# Side-chain replacements in a minibinder for a bacterial SDR oxidoreductase

The surface covered by the binder comprised a strand edge, a neighbouring helical face rich in alanine and leucine, and a rim of polar and charged residues. It belonged to a bacterial NAD(P)-dependent oxidoreductase of the SDR family.

Target sequence: MYGASKAAMLSAARCWASELAPRNIRVNTLVPGPFETNLRAKLPADLRKQFEEELAKTVLLRRIGRPDEAASVAAFLLSDDAGYITGSSYSVDGGLLLM

The 74-residue minibinder began with its second strand paired with that edge and its first helix lying alongside.

Starting sequence: GSEMLPEIIFDENYPIEEIREILRERFERVREVVEELRSLGFPNVDFPVTLILEREGDSLKGRAIFEIFEREEQ

A model of the two together, with the target as the first chain:
Amino acid sequence: MYGASKAAMLSAARCWASELAPRNIRVNTLVPGPFETNLRAKLPADLRKQFEEELAKTVLLRRIGRPDEAASVAAFLLSDDAGYITGSSYSVDGGLLLM
Amino acid sequence: GSEMLPEIIFDENYPIEEIREILRERFERVREVVEELRSLGFPNVDFPVTLILEREGDSLKGRAIFEIFEREEQ
């Protein structure tokens, strides 16, 4: 059951954040949405475009993301600029809609 | 079940631009695996990422843990 496994991981991360905060350790989670991949570059262009258009309909921003858009958030969370952030979960998914 | 990829460790003095590029490559690779699994009949996979930053004086050690999860049936 994906929902239970994901929830368990997120809960574990919050527990880690609580336990490790006295050691000045921050723990956060990032949950990525649909992004561009090289796998879809193998498809015929029409099919790839059709597939990506369907994914784009599932998010508020109406486009799929780029891998660097998730990487930038992750790098920020791994930097001192995020020093007051711990125990949090961040969806980087273009506003993924509940269907 | 789930599948764990080797964690990425960022030791002292990594420039933020280098961290971002390493993470970008991992995000792309993991997303490719997840999409391939979904296309092969495993539609219930995803990959949350746990980010751990340890600050010890001037020392910095970051970790990024990528796990690919398959939903379990109820």
């Amino acid at each position: 059951m994906y929902g239970a496994s994901k929830a368990a991981m997120l809960s574990a991360a919050r527990c880690w954040a609580s336990e490790l905060a006295p050691r000045n350790i921050r723990v956060n989670t990032l949950v990525p949405g649909p992004f561009e991949t090289n796998l879809r570059a193998k498809l015929p262009a029409d099919l790839r475009k059709q597939f990506e258009e369907e994914l784009a309909k599932t998010v508020l921003l109406r486009r799929i993301g780029r891998p660097d858009e998730a990487a930038s958030v992750a790098a920020f969370l791994l930097s001192d600029d995020a020093g007051y952030i711990t125990g949090s979960s961040y969806s980087v998914d273009g506003g993924l809609l509940l269907m | 079940g789930s599948e764990m990829l080797p964690e990425i460790i960022f030791d002292e003095n990594y420039p933020i631009e280098e961290i971002r590029e390493i993470l970008r490559e991992r995000f792309e690779r993991v997303r490719e695996v997840v999409e391939e699994l979904r296309s092969l009949g495993f539609p219930n996979v995803d990959f949350p990422v746990t980010l751990i930053l340890e600050r010890e004086g001037d020392s910095l050690k970051g970790r990024a843990i990528f796990e690919i999860f398959e939903r379990e049936e109820q």

All structures and binding effects described here were computed, and experiments would be needed to confirm them. Each candidate carried replacements in the binder and was compared with the parent sequence, the best design up to that point.

## R20->L and L23->K

With R20->L and L23->K in the first helix, computed binding went down sharply. Binder R20 had rested against target A71 and S72, and binder L23 against target A71, A74 and A75. No reliable complex emerged. Burying lysine's charge among alanines was a likely cost, although the replacements were not tested separately.

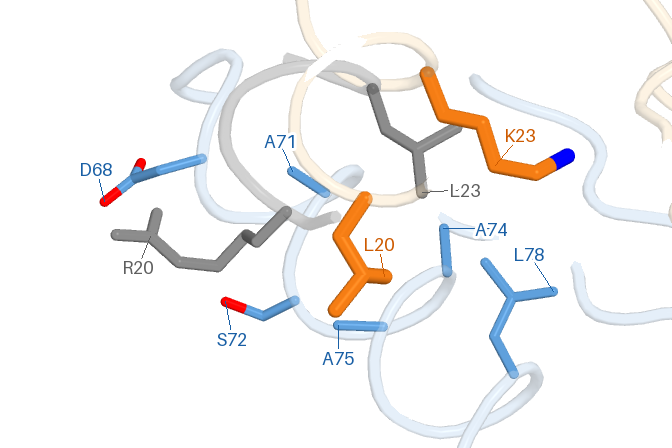
R20->L and L23->K near target A71, S72, A74 and A75, with old side chains gray, new ones orange and target residues blue. These views use one predicted model apiece and draw its polar contacts as dashes; the text follows the consensus of the predictions, so the two can differ.

## E54->I

The second-strand replacement E54->I ranked lower. Glutamate had lain against target I25, whereas the candidate could not be placed with confidence. Isoleucine might have seemed a natural partner for that nonpolar residue, so the contact did not explain the loss.

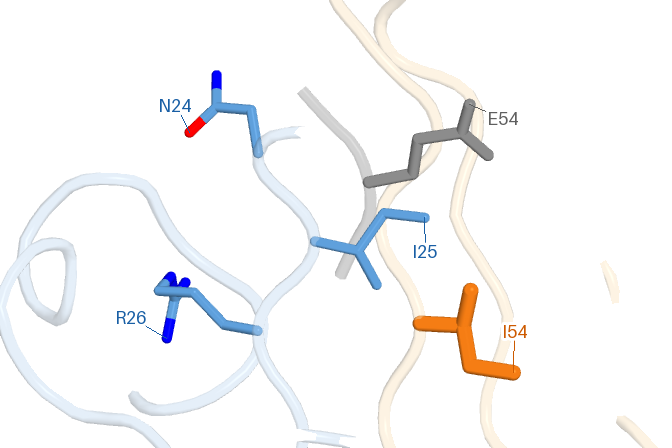
E54->I, laid onto the parent's pose, beside target N24, I25 and R26.

## V49->N

The predicted effect of V49->N was strongly negative. Binder V49, in the second strand, had shared a backbone hydrogen bond with target L30, and the bound arrangement now became uncertain. Asparagine offers the same backbone groups but is polar and less inclined to form strands, which may have undermined the pairing.

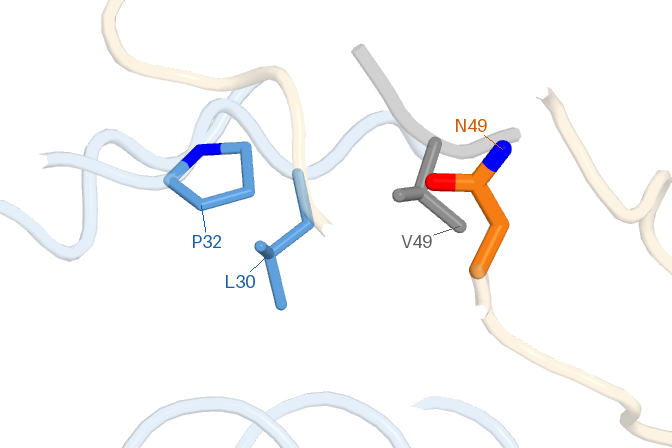
V49->N, superimposed on the parent's pose, near target L30 and P32.

## I16->R

The replacement I16->R, in the first helix, was expected to enhance affinity greatly. Isoleucine had touched target A75; arginine formed a hydrogen bond to target S79 and a salt bridge with target D81. Its long, positively charged side chain apparently suited the acidic rim beyond the nonpolar patch. This candidate became the parent sequence.

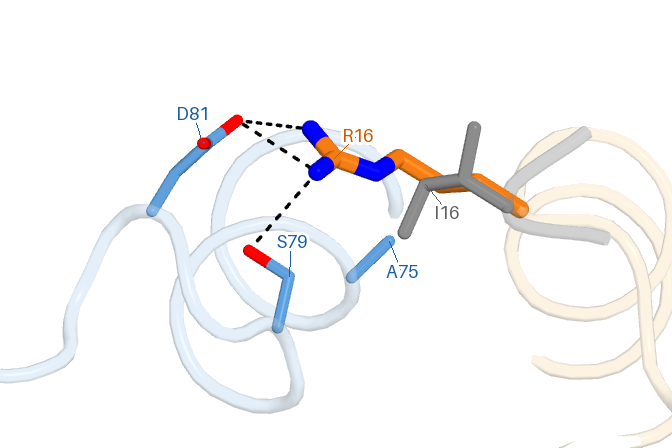
I16->R with target A75, S79 and D81.

## L53->M and R63->Y

Together, L53->M and R63->Y left computed binding about level. In the second strand, methionine preserved the backbone bond to target R26 and the packing against target R26 and L78, but lost touch with target S79. Binder position 63, in the third strand, only grazed target L78 with either side chain. The parent sequence was retained.

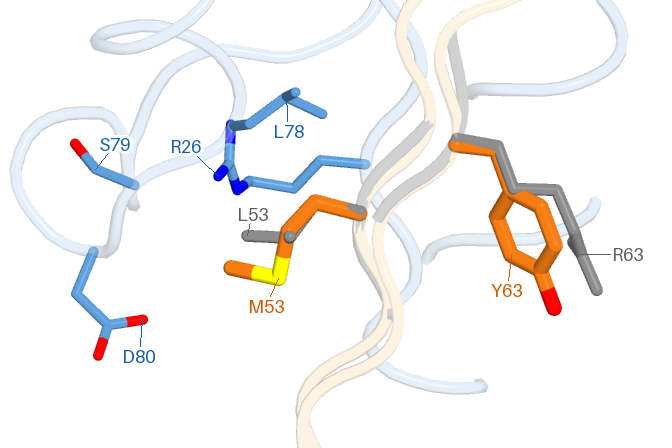
L53->M and R63->Y near target R26, L78, S79 and D80.

## L23->F and G62->E

The candidate bearing L23->F and G62->E ranked far lower. Binder L23 had fitted against target A71, A74 and A75, while binder G62, in the third strand, had skimmed target L78. No dependable pose remained. A rigid ring may have crowded the alanines, or glutamate may have lacked room where glycine had been.

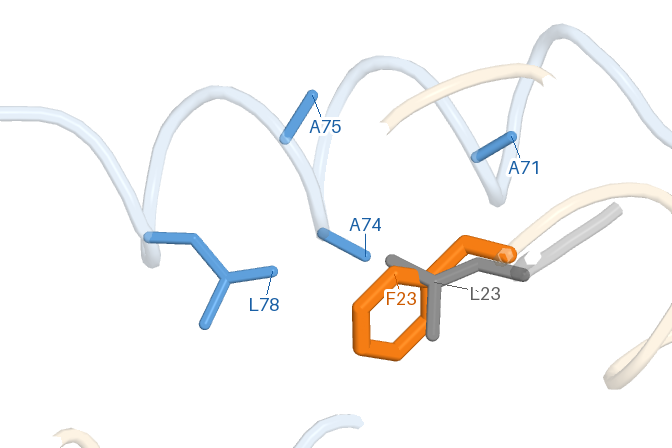
L23->F against target A71, A74, A75 and L78.

## F47->H and R71->D

Computed binding went up with F47->H and R71->D. Histidine maintained the second strand's contact with target P32. In a binder loop, R71 had held a positive charge near target K6, whereas aspartate only brushed target G3 and K6. Elsewhere, binder R31 lost a hydrogen bond to the backbone of target P32 and gained contact with target P34. Relief of charge repulsion was a plausible explanation, but neither replacement was isolated. Both were carried forward.

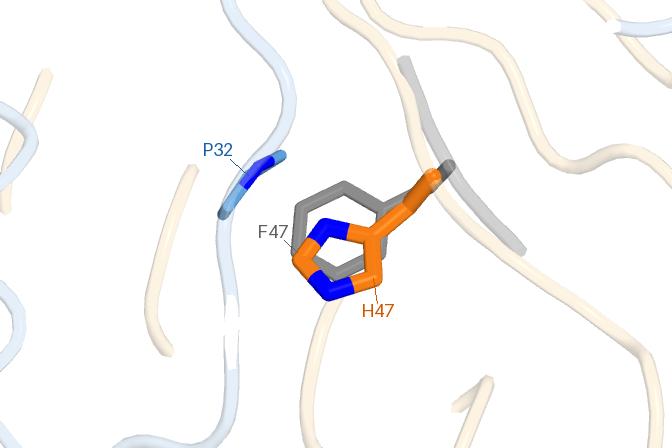
F47->H beside target P32.

## D46->N and V49->D

Combining D46->N and V49->D in the second strand had a large negative predicted effect. Binder D46 had formed a salt bridge with target K6, and binder V49 had paired with target L30. The candidate had no convincing placement. Either removing the bridging charge or adding a charge at the strand junction could have been responsible.

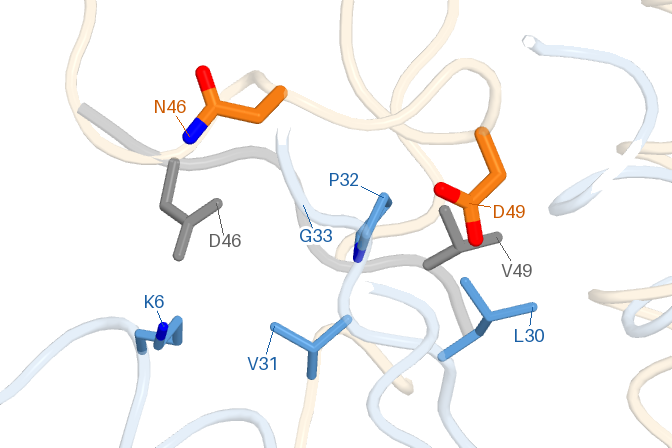
D46->N and V49->D, laid onto the parent's pose, near target K6, L30 and P32.

## I52->H and E73->D

The pair I52->H and E73->D was expected to reduce affinity substantially. Binder I52, in the second strand, had nestled against target W16 and V27, while binder loop residue E73 had no lasting partner. The new complex was too uncertain to read, but placing polar histidine at a hydrophobic contact seemed the likelier cause.

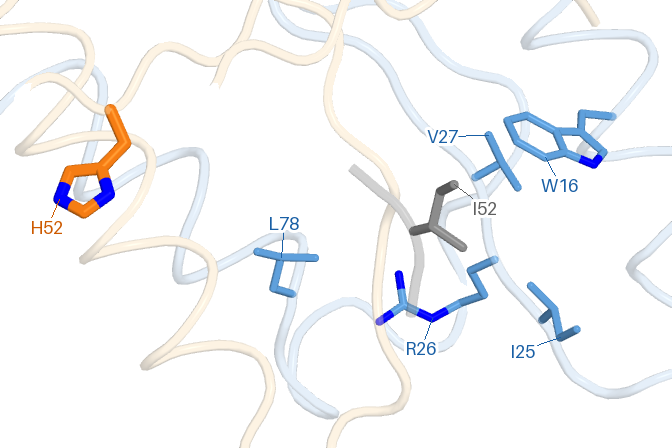
I52->H, overlaid on the parent's pose, near target W16 and V27.

## E72->H

The loop replacement E72->H made little difference to the ranking. Glutamate had touched target M1 and hydrogen-bonded to its backbone; histidine made only glancing contact with target G3 and A4. The old interactions therefore appeared dispensable, and the parent sequence stayed unchanged.

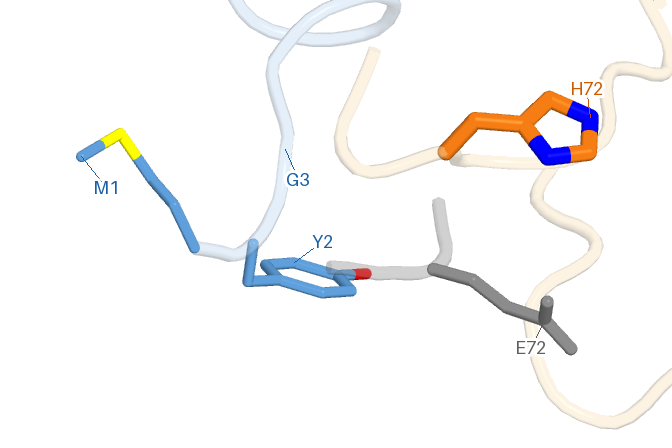
E72->H near target M1, Y2 and G3.

## F27->E and E72->S

After F27->E and E72->S, computed binding went down steeply. The ring of binder F27, in the first helix, had spanned target L30, P32, A70, A71 and A74, while binder E72 had contacted target M1. No trustworthy pose was found. Since position 72 had tolerated histidine, the stronger suspect was a carboxylate replacing the ring in its nonpolar site.

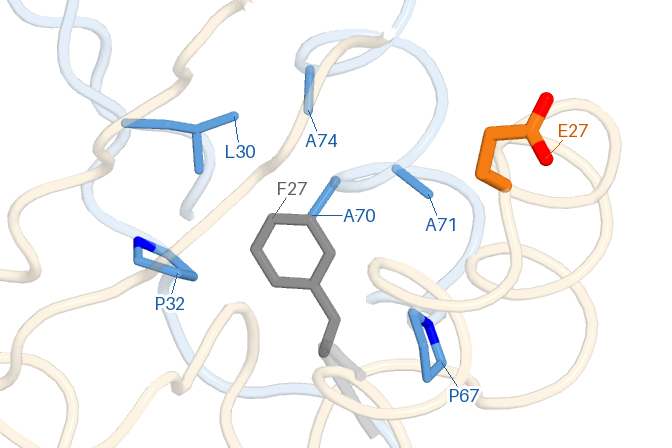
F27->E, laid onto the parent's pose, among target L30, P32, A70, A71 and A74.

## V49->W

On its own, V49->W ranked much lower. The backbone pairing with target L30 could no longer be modelled confidently. Alongside the asparagine and aspartate results, this suggested that hydrophobicity was insufficient and that valine's compact, strand-favoring shape mattered too.

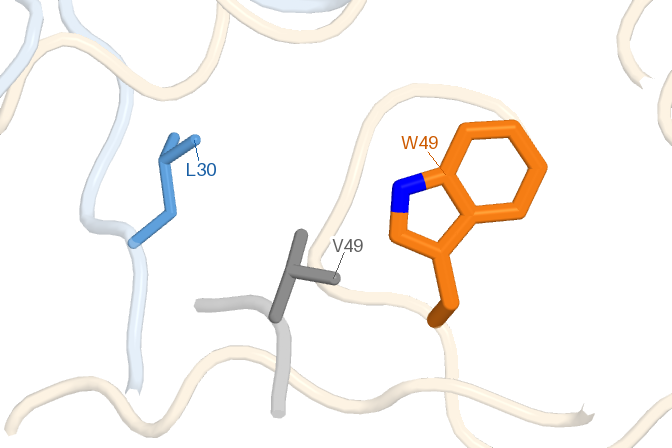
V49->W, superimposed on the parent's pose, beside target L30.

## I52->P and E73->A

For I52->P with E73->A, the predicted effect was heavily negative. Binder I52 had engaged target W16 and V27, binder E73 had held no steady contact, and the candidate's position was unresolved. Proline lacks an amide hydrogen and distorts strands, so it may have disturbed the pairing as well as removing isoleucine's packing.

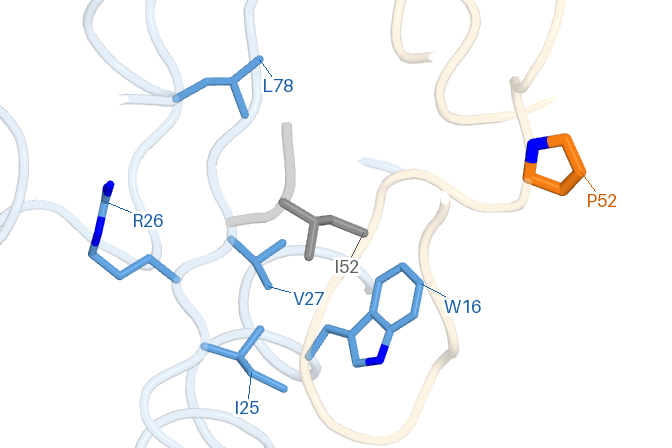
I52->P, overlaid on the parent's pose, near target W16, R26 and V27.

## L23->H and E67->Q

Introducing L23->H and E67->Q was expected to reduce affinity markedly. Binder L23 had covered target A71, A74 and A75, whereas binder E67, in the third strand, had scarcely reached target M9. Again no reliable complex resulted. A preference for an aliphatic side chain at position 23 would fit lysine, phenylalanine and histidine alike, although each came with another replacement.

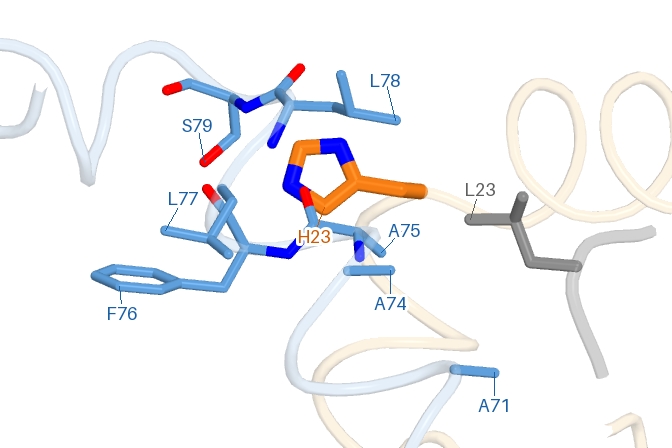
L23->H facing target A71, A74, A75 and L78.

## E32->D and E72->R

With E32->D and E72->R, the predicted effect was roughly neutral. In the first helix, the shorter aspartate kept the hydrogen bond to the backbone of target N38 and leaned on that residue instead of target T37 and L39. The loop arginine hardly touched target M1.

Binder E35 gained contact with target T37, and binder D71 a hydrogen bond to the backbone of target K6, while binder R31 parted from target P34. These shifts may have offset one another. Neither replacement was kept.

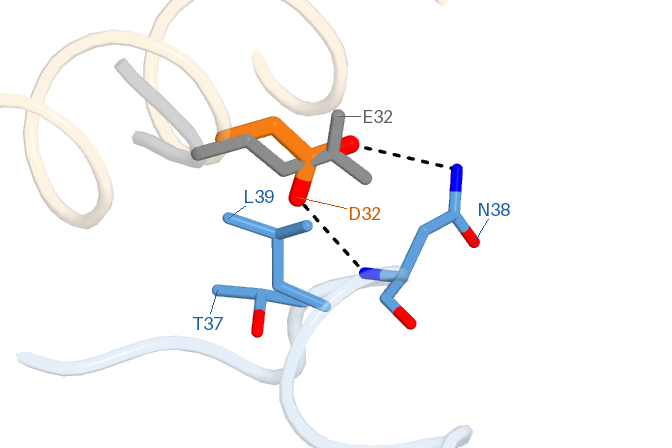
E32->D beside target T37, N38 and L39.

## R24->L and T50->H

The combination of R24->L and T50->H ranked far lower. In the first helix, leucine met target P67 and D68 as arginine had. In the second strand, histidine hydrogen-bonded to target T29, where threonine had lightly touched target M9, V27, N28 and T29.

However, binder R31 lost contact with target P34, and binder E32 lost both its contact with target T37 and its bond to the backbone of target N38. The bulkier histidine, or the missing positive charge near target D68, may have shifted the helix at a cost greater than the new bond's benefit.

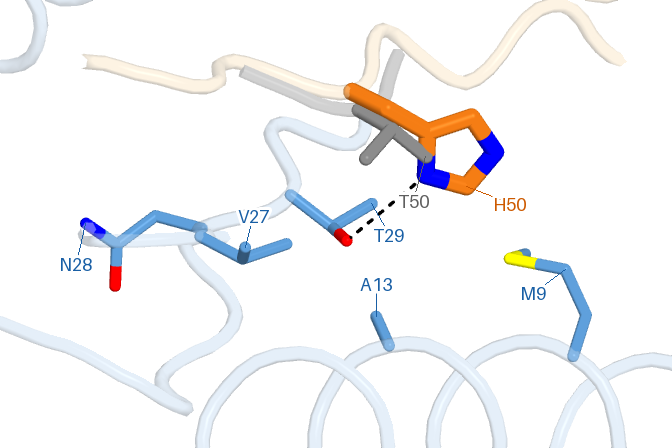
T50->H among target M9, V27, N28 and T29.

## R31->Q and P48->M

The predicted effect of R31->Q with P48->M was positive. In the first helix, glutamine stayed against target T37 but gave up arginine's contact with target P34 and its hydrogen bond to the backbone of target G33. In the second strand, proline had touched target M9, while methionine also reached target L10 and T29.

Binder F42 and V45 gained contact with target M1, and binder E67 hydrogen-bonded to target Y2, although binder F69 left target S5. Broader packing and a strand freed of proline may have helped, but the credit could not be divided. Both replacements were kept.

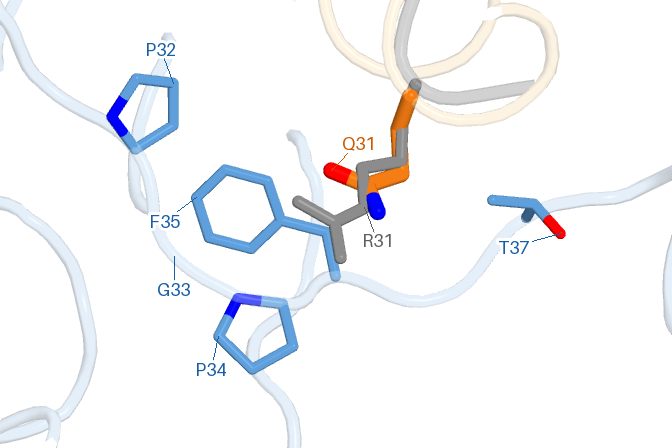
R31->Q near target P32, G33, P34, F35 and T37.

## The resulting design

The best design carried I16->R, R31->Q, F47->H, P48->M and R71->D. It ranked far higher than the starting sequence, and its interface was predicted with confidence.

Final sequence: GSEMLPEIIFDENYPREEIREILRERFERVQEVVEELRSLGFPNVDHMVTLILEREGDSLKGRAIFEIFEDEEQ

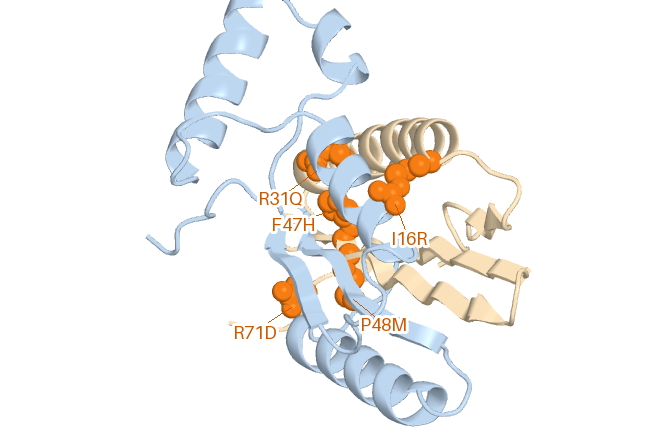
The whole final complex, with the target pale blue, the binder pale orange and side chains that differ from the start as orange spheres.

## What the predictions favored

The predictions favored an intact strand pairing beside a closely fitted nonpolar core. Binder V49, L51, L53 and R55 bonded through their backbones to target L30, N28, R26 and N24, respectively. Compact valine was preferred at binder position 49 and, for unclear reasons, glutamate over isoleucine at 54. Paired replacements pointed to a strand-forming hydrophobic residue at 52, leucine at 23 and a nonpolar ring at 27.

At the rim, the predictions favored complementary charge. The clearest case was arginine at binder position 16, facing target S79 and D81. Acidic residues near target K6 and methionine at binder position 48 also featured in the higher-ranking designs, although their separate contributions were unknown. Binder positions 32, 53, 63 and 72 tolerated some variation.

The changes to avoid, by these predictions, were charged or polar groups in the nonpolar core, extra bulk at binder positions 23 and 49, and proline within the paired strand.